The starting design was a 124-residue nanobody directed at a DUF4911 domain-containing protein from Syntrophotalea acetylenica.

Target: MLDKRWYVVSRRDIGYLRFILESYDGLLFMRTVDAATGTIEVGFHPSRRQDALALLHALSDEVGLAPADPPRLTDPPVV

Starting nanobody: QVQLQESGGGLVQPGGSLRLSCAASGRTPVPLRMGWFRQAPGKGREFVASITYLRGRTDYTDSVKGRFTISRDNAKNTMYLQMNNLKPEDTATYYCARGIASGRPFRESQADHWGQGTQVTVSS

In silico complex, binder last:
Amino acid sequence: MLDKRWYVVSRRDIGYLRFILESYDGLLFMRTVDAATGTIEVGFHPSRRQDALALLHALSDEVGLAPADPPRLTDPPVV
Amino acid sequence: QVQLQESGGGLVQPGGSLRLSCAASGRTPVPLRMGWFRQAPGKGREFVASITYLRGRTDYTDSVKGRFTISRDNAKNTMYLQMNNLKPEDTATYYCARGIASGRPFRESQADHWGQGTQVTVSS
């Protein structure tokens, strides 16, 4: 089971961010949740949480990696 | 494992120039911060300059500002330090380092890999 964190990042940086994260062989798993807003989901194993979070904190200075709330499940509204 | 190899050191007269290189080899994660530290005989290792991987933001210790320029070529996994107007007080062993780091300056404790060092001697 993966722990997950969500971030907003500039769309211009998503490619660079993915390249960097993939170089840390299995530490982090990234996917784009909402391309229009630049919202990404980053997953990591709980046993690696400290290392994963340290990397994410170091990246926040350079790529503008801003914490975001988990995405809401979006069903059509029922009145 | 990452291996860092410095080169470009040597003996130079005051006012001269040298260009140091630090090549990374082996299987490595992308370094987020890379930099140079130096150690004169009988002294602690001190920060000289650093550069960030993605945006190339630089930082320098005050004594080298305007004389030293750090740069990198990410495609070659290589970092450089151009040292101009060298002074006797710049005499030291220069080490390249990399690590996951935030804030300023790039602190010795934040480095996770080090080169073996290259000697720079500035003497009449």
């Amino acid at each position: 089971m993966l722990d997950k964190r969500w971030y907003v990042v500039s769309r211009r940086d998503i490619g660079y961010l993915r390249f960097i994260l993939e170089s840390y062989d299995g530490l982090l798993f990234m996917r784009t949740v909402d391309a229009a807003t630049g919202t990404i989901e980053v997953g990591f194993h709980p046993s690696r949480r400290q290392d994963a979070l340290a990397l994410l904190h170091a990246l926040s200075d350079e790529v503008g990696l801003a914490p975001a709330d988990p995405p809401r499940l979006t069903d059509p509204p029922v009145v | 494992q990452v291996q860092l190899q410095e080169s470009g050191g040597g003996l130079v007269q005051p006012g001269g120039s040298l260009r140091l290189s630090c090549a990374a080899s082996g299987r490595t994660p992308v370094p987020l911060r890379m930099g140079w530290f130096r150690q004169a005989p009988g002294k602690g290792r001190e920060f000289v300059a650093s550069i960030t991987y993605l945006r190339g933001r630089t930082d320098y210790t005050d004594s080298v500002k305007g004389r030293f320029t750090i740069s990198r070529d990410n495609a070659k996994n290589t970092m450089y330090l151009q040292m101009n107007n060298l002074k006797p007080e710049d005499t030291a062993t220069y080490y390249c380092a990399r690590g996951i780091a935030s804030g300023r300056p790039f602190r010795e404790s934040q480095a996770d890999h080090w080169g073996q060092g290259t000697q720079v001697t500035v003497s009449s």

Residues are numbered sequentially along each chain, not by an antibody scheme. All structures and binding changes described here were computed, not observed.

The nanobody sat against two helical stretches of the target. CDR1 covered a largely hydrophobic surface that included target Phe19, Ile20, Tyr24, Ala58 and Leu59. CDR2 gathered around target Glu62 and reached toward Arg12 and Asp13, while CDR3 met target Tyr24, Leu55 and Asp61. In each round, mutations were made in the parent, the best design up to that point.

## Round 1

The binder bearing Pro29 to Phe, Val30 to Tyr and Arg55 to Lys was predicted to underperform the parent. Binder Pro29 had rested on target Tyr24, Val30 on target Phe19, Ile20 and Ser23, and Arg55 had formed a salt bridge with target Asp13. The variant could not be placed reliably, but two aromatic rings may have crowded CDR1.

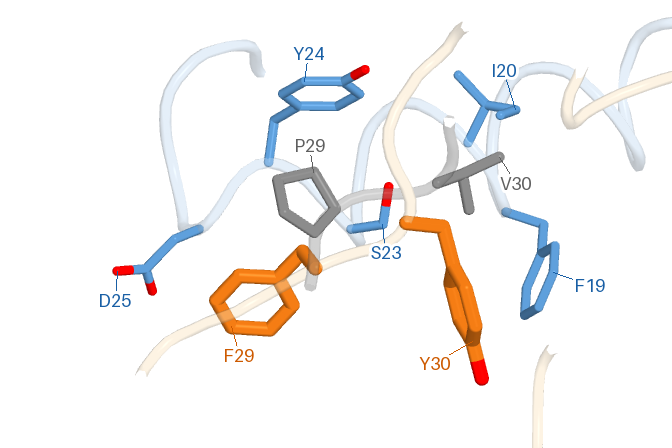
Val30 to Tyr and Pro29 to Phe near target Phe19, Ile20, Ser23 and Tyr24, with old side chains gray, new ones orange and target residues blue. Only one of the repeated predictions is pictured each time, with dashes for its possible hydrogen bonds; the text follows the consensus of the predictions, so the two can differ.

## Round 2

Introducing Pro29 to Ile and Tyr53 to Phe decreased predicted affinity. The first removed a backbone-restraining ring beside target Tyr24, and the second took the hydroxyl from a side chain lying against target Phe19. No dependable pose emerged to show which mattered.

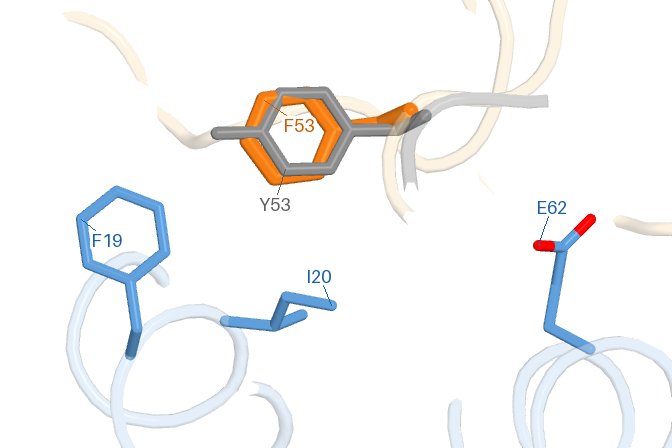
Tyr53 to Phe near target Phe19, Ile20 and Glu62.

## Round 3

The variant with Leu32 to Ser and Gly56 to Arg was modelled as a worse binder than the parent. Serine gave up the bulk that had contacted target Ile20, Ala58 and Leu59, while arginine replaced a flexible glycine that only grazed target Glu62. With the pose uncertain, either could have been responsible.

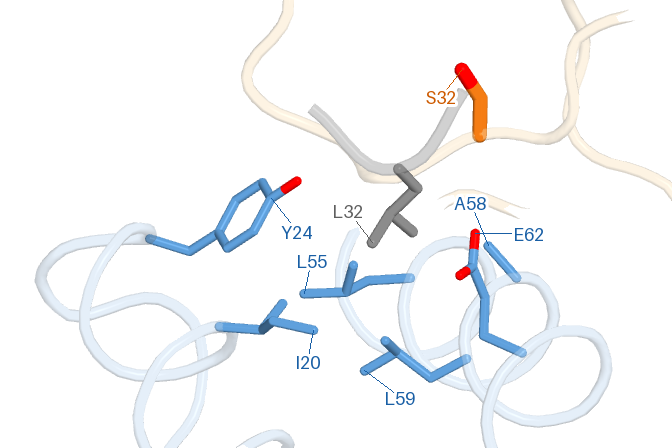
Leu32 to Ser near target Ile20, Ala58 and Leu59.

## Round 4

The computed outcome of Pro29 to Leu and Val30 to Gly was a loss of binding, without a settled pose. Binder Val30 had combined side-chain packing with backbone hydrogen bonds to target Ser23 and Tyr24. Losing both valine and proline plausibly loosened the loop that presented that backbone.

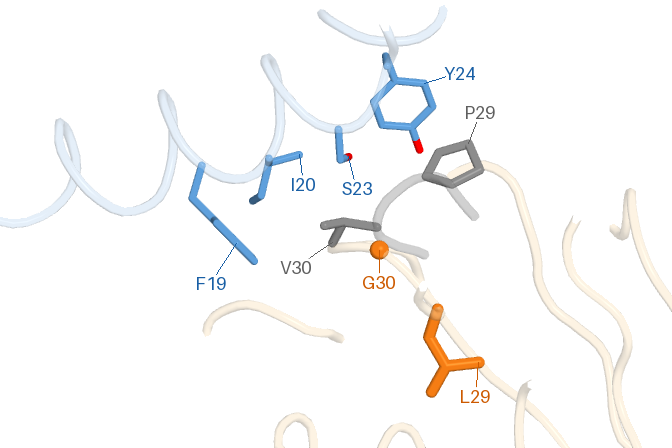
Val30 to Gly and Pro29 to Leu, laid onto the parent's pose, near target Phe19, Ile20, Ser23 and Tyr24.

## Round 5

With Arg57 to Gln and Ile100 to Trp, predicted binding fell short of the parent's. Binder Arg57 had hydrogen-bonded to the backbone of target Asp61, and Ile100 had fitted against target Tyr24 and Leu55. The new arrangement was unresolved, but tryptophan may have been too large there.

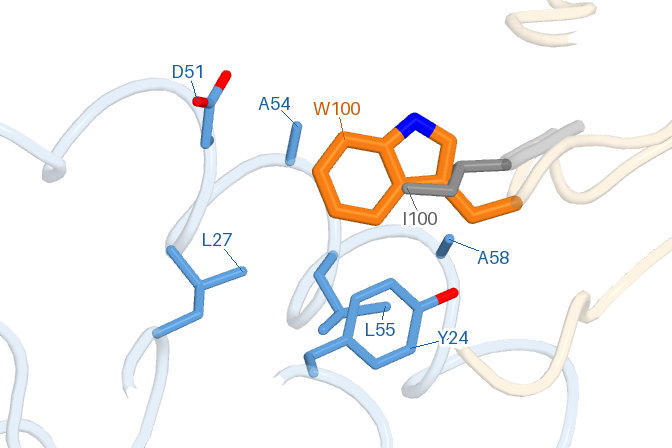
Ile100 to Trp near target Tyr24, Ala54 and Leu55.

## Round 6

The binder bearing Val30 to Tyr, Leu32 to Trp and Ile100 to Tyr was expected to underperform the parent. All three aliphatic residues had lain on the target's hydrophobic surface. Three aromatic replacements probably overfilled it, although no reliable pose confirmed this. The starting design remained the parent.

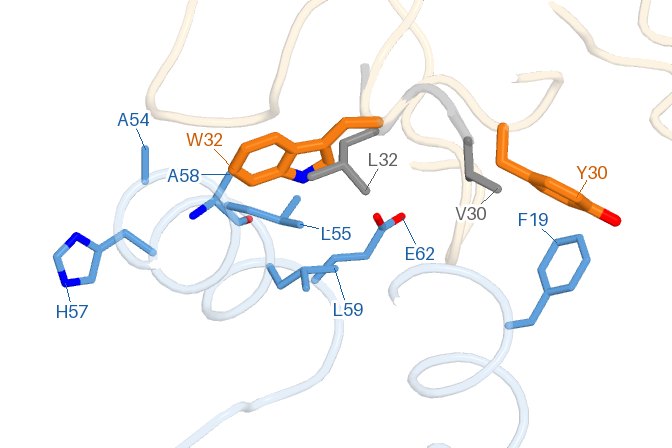
Val30 to Tyr and Leu32 to Trp, laid onto the parent's pose, near target Phe19, Leu55, Ala58 and Leu59.

## Round 7

Introducing Leu32 to Asn, Arg57 to Met and Ile100 to Val increased predicted affinity. Binder Asn32 traded hydrophobic packing for a hydrogen bond to the backbone of target Ala58. Met57 lost arginine's hydrogen bond and only brushed target Glu62, while the smaller Val100 still reached target Tyr24 and Leu55.

Elsewhere, binder Tyr53 gained contact with target Tyr16 and Ile20, and Ser102 with target Ala58, while Leu54 lost touch with target Val63. Smaller side chains may have let the loops settle differently, but no single mutation could be credited. All three were carried forward.

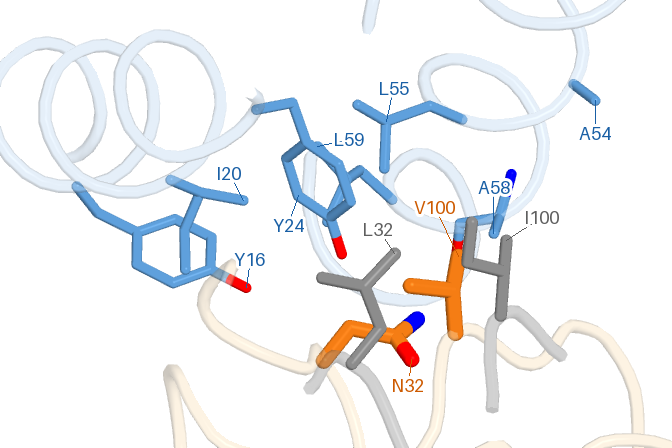
Leu32 to Asn and Ile100 to Val near target Ile20, Tyr24, Leu55 and Ala58.

## Round 8

The variant with Leu54 to Met and Ser102 to Gly was modelled as a far worse binder than the parent. Binder Leu54 had lain against target Tyr16 and Glu62, and Ser102 against target Ala58. Both replacements added flexibility, a possible cost, though the complex was too uncertain to interpret.

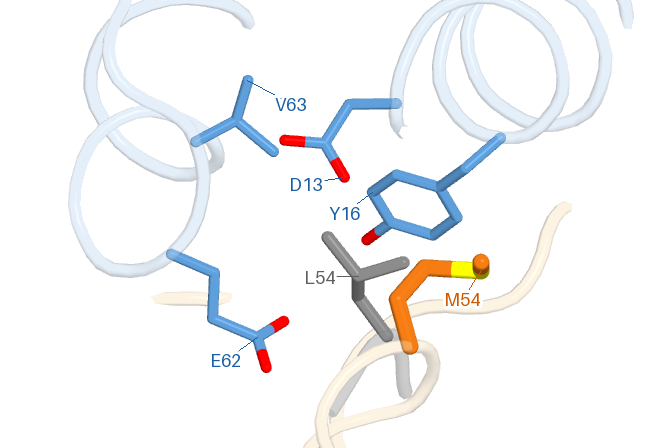
Leu54 to Met, laid onto the parent's pose, near target Tyr16, Glu62 and Val63.

## Round 9

The computed outcome of Pro31 to Asp and Ser102 to Ala was a large loss of binding, with no trustworthy pose. Aspartate put a charge where proline had skimmed target Ile20 and Tyr24, and alanine removed a hydroxyl near target Ala58. The parent's light contacts here did not explain so large a loss.

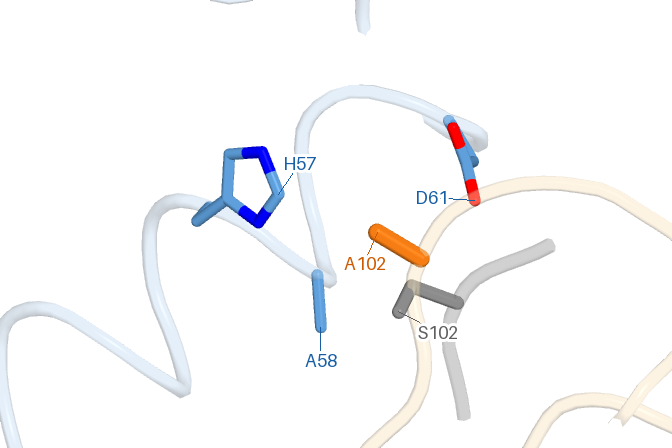
Ser102 to Ala near target His57, Ala58 and Asp61.

## Round 10

With Ala101 to Met and Ser102 to Lys, predicted binding fell far below the parent's. Both small residues had lain near target Ala58, with Ala101 also grazing target Asp61. Long side chains may have lacked room against this helix, but their placement was undetermined.

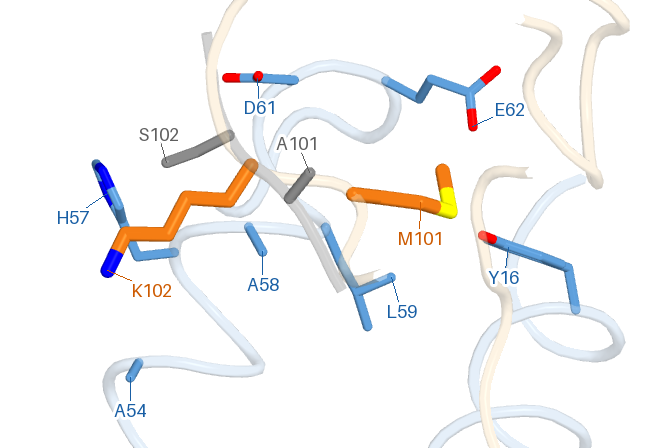
Ser102 to Lys and Ala101 to Met, laid onto the parent's pose, near target His57, Ala58 and Asp61.

## Round 11

The binder bearing Asn32 to Ile and Arg55 to Tyr was predicted to outperform the parent. Binder Ile32 exchanged asparagine's hydrogen bond for packing against target Tyr24, Leu55, Ala58 and Leu59. Binder Arg55 had paired with target Asp13, but close to the like charge of target Arg12. Neutral Tyr55 hydrogen-bonded to both and kept the backbone bond to target Glu62.

Binder Met57 also settled against target Glu62, while Tyr53 lost contact with target Tyr16. Better hydrophobic filling and relief of repulsion could each have contributed. The variant became the parent.

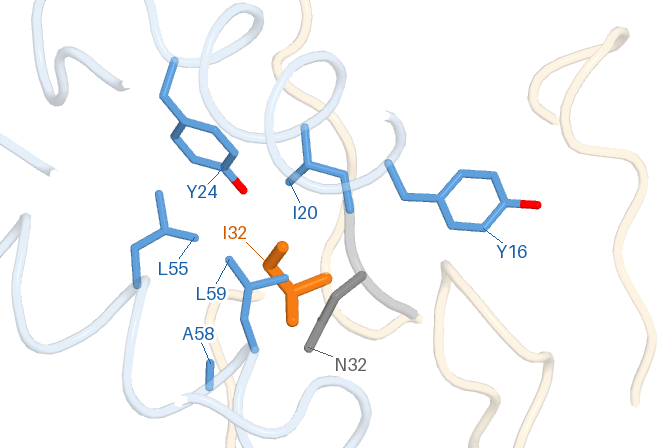
Asn32 to Ile near target Tyr24, Leu55, Ala58 and Leu59.

## Round 12

Introducing Val30 to Glu and Ser102 to Asp sharply decreased predicted affinity and left the pose in doubt. Glutamate brought charge to the nonpolar site at target Phe19 and Ile20. Aspartate replaced a serine that now hydrogen-bonded to target His57, near the acidic Asp61. Either carboxylate may have been costly.

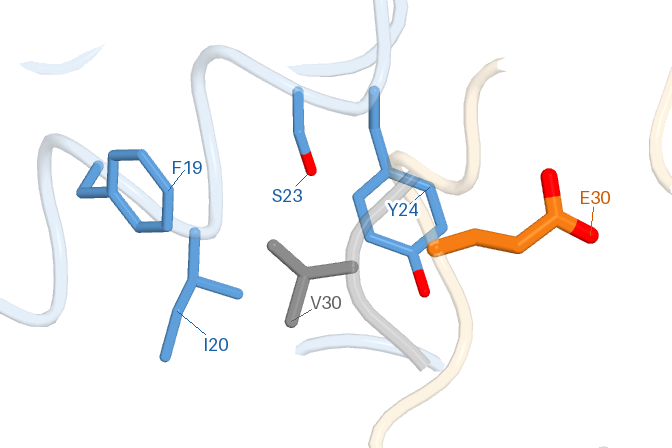
Val30 to Glu, laid onto the parent's pose, near target Phe19, Ile20, Ser23 and Tyr24.

## Round 13

The variant with Ile32 to Leu and Leu54 to Ile was modelled as a better binder than the parent. Binder Leu32 touched target Ile20 instead of Tyr24, retaining Leu55, Ala58 and Leu59. Binder Ile54 kept its contacts with target Tyr16 and Glu62 and also reached Ile20.

Binder Tyr53 gained a backbone hydrogen bond to target Glu62, and Tyr55 came to rest on target Tyr16. Since only side-chain branching changed, a closer fit around target Ile20 was a reasonable explanation. Both mutations were kept.

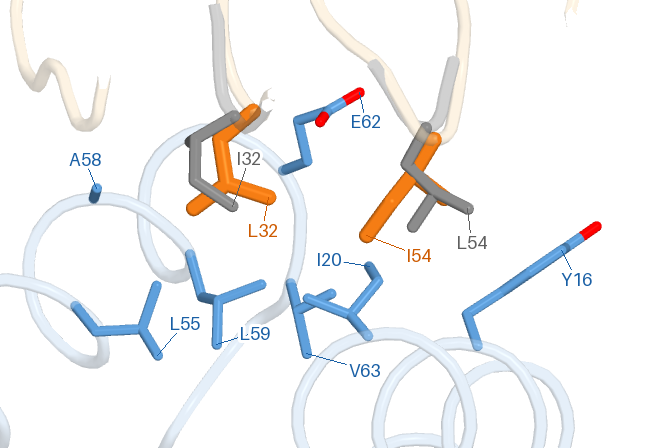
Ile32 to Leu and Leu54 to Ile near target Tyr16, Ile20, Leu59 and Glu62.

## Round 14

The computed outcome of Tyr53 to Trp and Ile54 to Leu was a large loss of binding. Both parent residues had touched target Ile20 and made backbone hydrogen bonds to target Glu62. Leucine had been accommodated earlier, which cast suspicion on the bulky tryptophan, but no clear pose supported that inference.

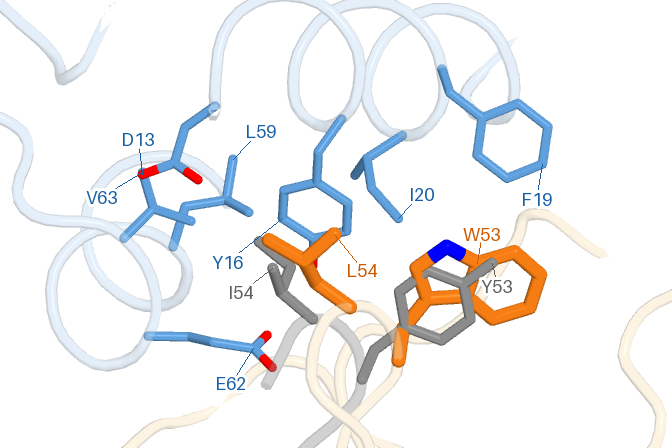
Ile54 to Leu and Tyr53 to Trp near target Tyr16, Phe19, Ile20 and Glu62.

## Round 15

With Val100 to Ile and Gln110 to Asn, predicted binding dropped far below the parent's, and the pose was unreliable. Binder Val100 had nestled against target Tyr24 and Leu55, whereas Gln110 made no lasting contact. Isoleucine had touched the same residues in the starting design, so the contacts left this loss unexplained.

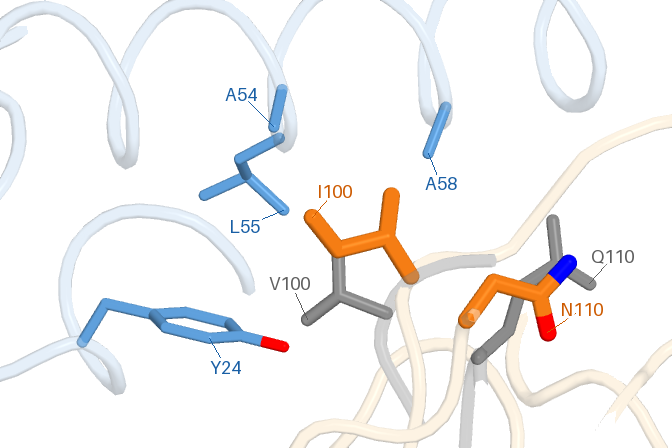
Val100 to Ile and Gln110 to Asn, with target Tyr24, Ala54, Leu55 and Ala58.

## Round 16

The binder bearing Ala101 to Ser and Ser102 to Arg was expected to greatly underperform the parent. Serine added polarity near target Ala58 and Asp61, and arginine replaced the short hydrogen-bonding partner of target His57. No firm pose was found, but the loss again suggested a specific fit for binder Ser102.

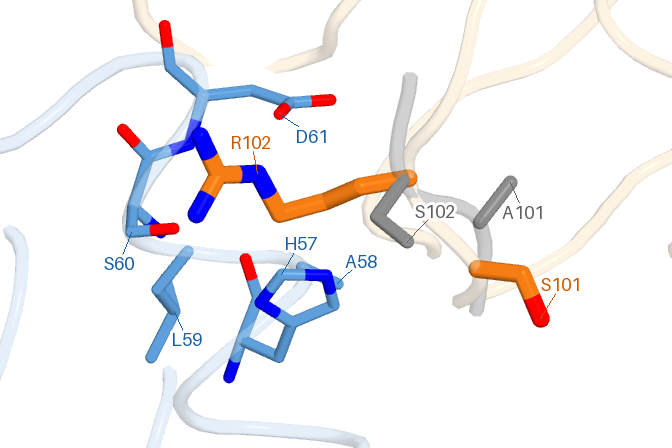
Ser102 to Arg and Ala101 to Ser, laid onto the parent's pose, near target His57, Ala58 and Asp61.

## Round 17

Introducing Ile54 to His and Tyr55 to Leu greatly decreased predicted affinity, and the complex became uncertain. Histidine put a polar ring where isoleucine had met target Tyr16 and Ile20. Leucine could not reproduce tyrosine's hydrogen bonds to target Arg12 and Asp13. Both probably mismatched their surroundings.

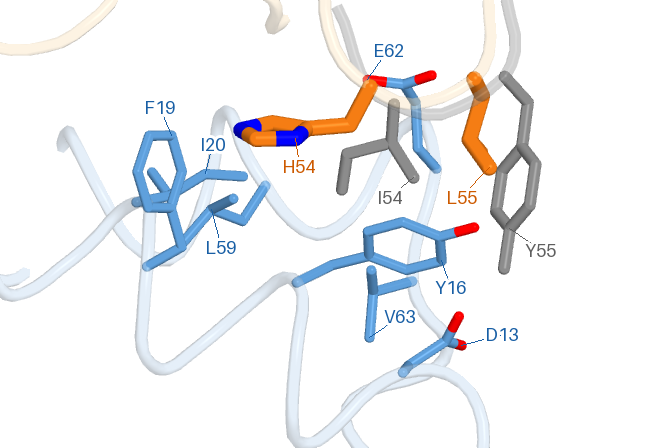
Ile54 to His and Tyr55 to Leu, laid onto the parent's pose, near target Asp13, Tyr16, Ile20 and Glu62.

## What the predictions favored

The best design came from round 13 and was predicted to bind far better than the start, with a moderately confident interface. It carried Leu54 to Ile, Arg55 to Tyr, Arg57 to Met and Ile100 to Val, with position 32 back at leucine.

Final nanobody: QVQLQESGGGLVQPGGSLRLSCAASGRTPVPLRMGWFRQAPGKGREFVASITYIYGMTDYTDSVKGRFTISRDNAKNTMYLQMNNLKPEDTATYYCARGVASGRPFRESQADHWGQGTQVTVSS

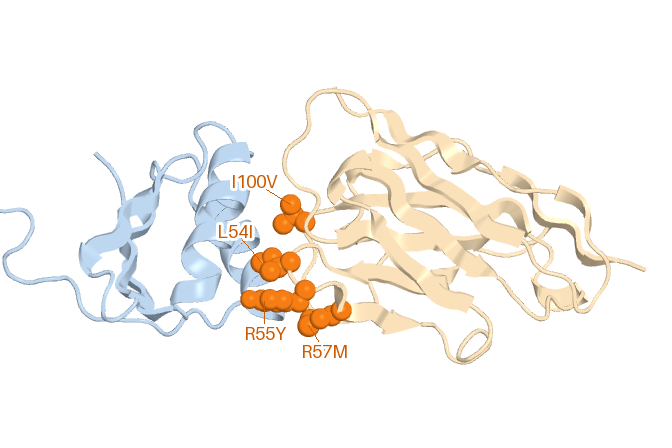
The final complex, with the target pale blue, the binder pale orange and side chains that differ from the start as orange spheres.

Because mutations always came in groups, each preference remained an inference. The predictions favored branched aliphatic side chains at binder positions 30, 32, 54 and 100, covering the target surface from Tyr16, Ile20 and Tyr24 across to Leu55 and Leu59, although Asn32 was tolerated. They favored neutral tyrosine at binder position 55, able to bond with both target Arg12 and Asp13.

Target Glu62 anchored CDR2 through hydrogen bonds to binder Thr52 and the backbones of Tyr53, Ile54 and Tyr55, with Met57 alongside. Target Asp61 held binder Arg33 by a salt bridge and Gly103 by a backbone hydrogen bond, and target His57 paired with binder Ser102.

The changes to avoid were those found only in variants predicted to bind worse: aromatics at binder positions 30, 32 or 100, tryptophan at 53, acidic residues at 30 or 31, and replacements of Pro29, Ala101 or Ser102.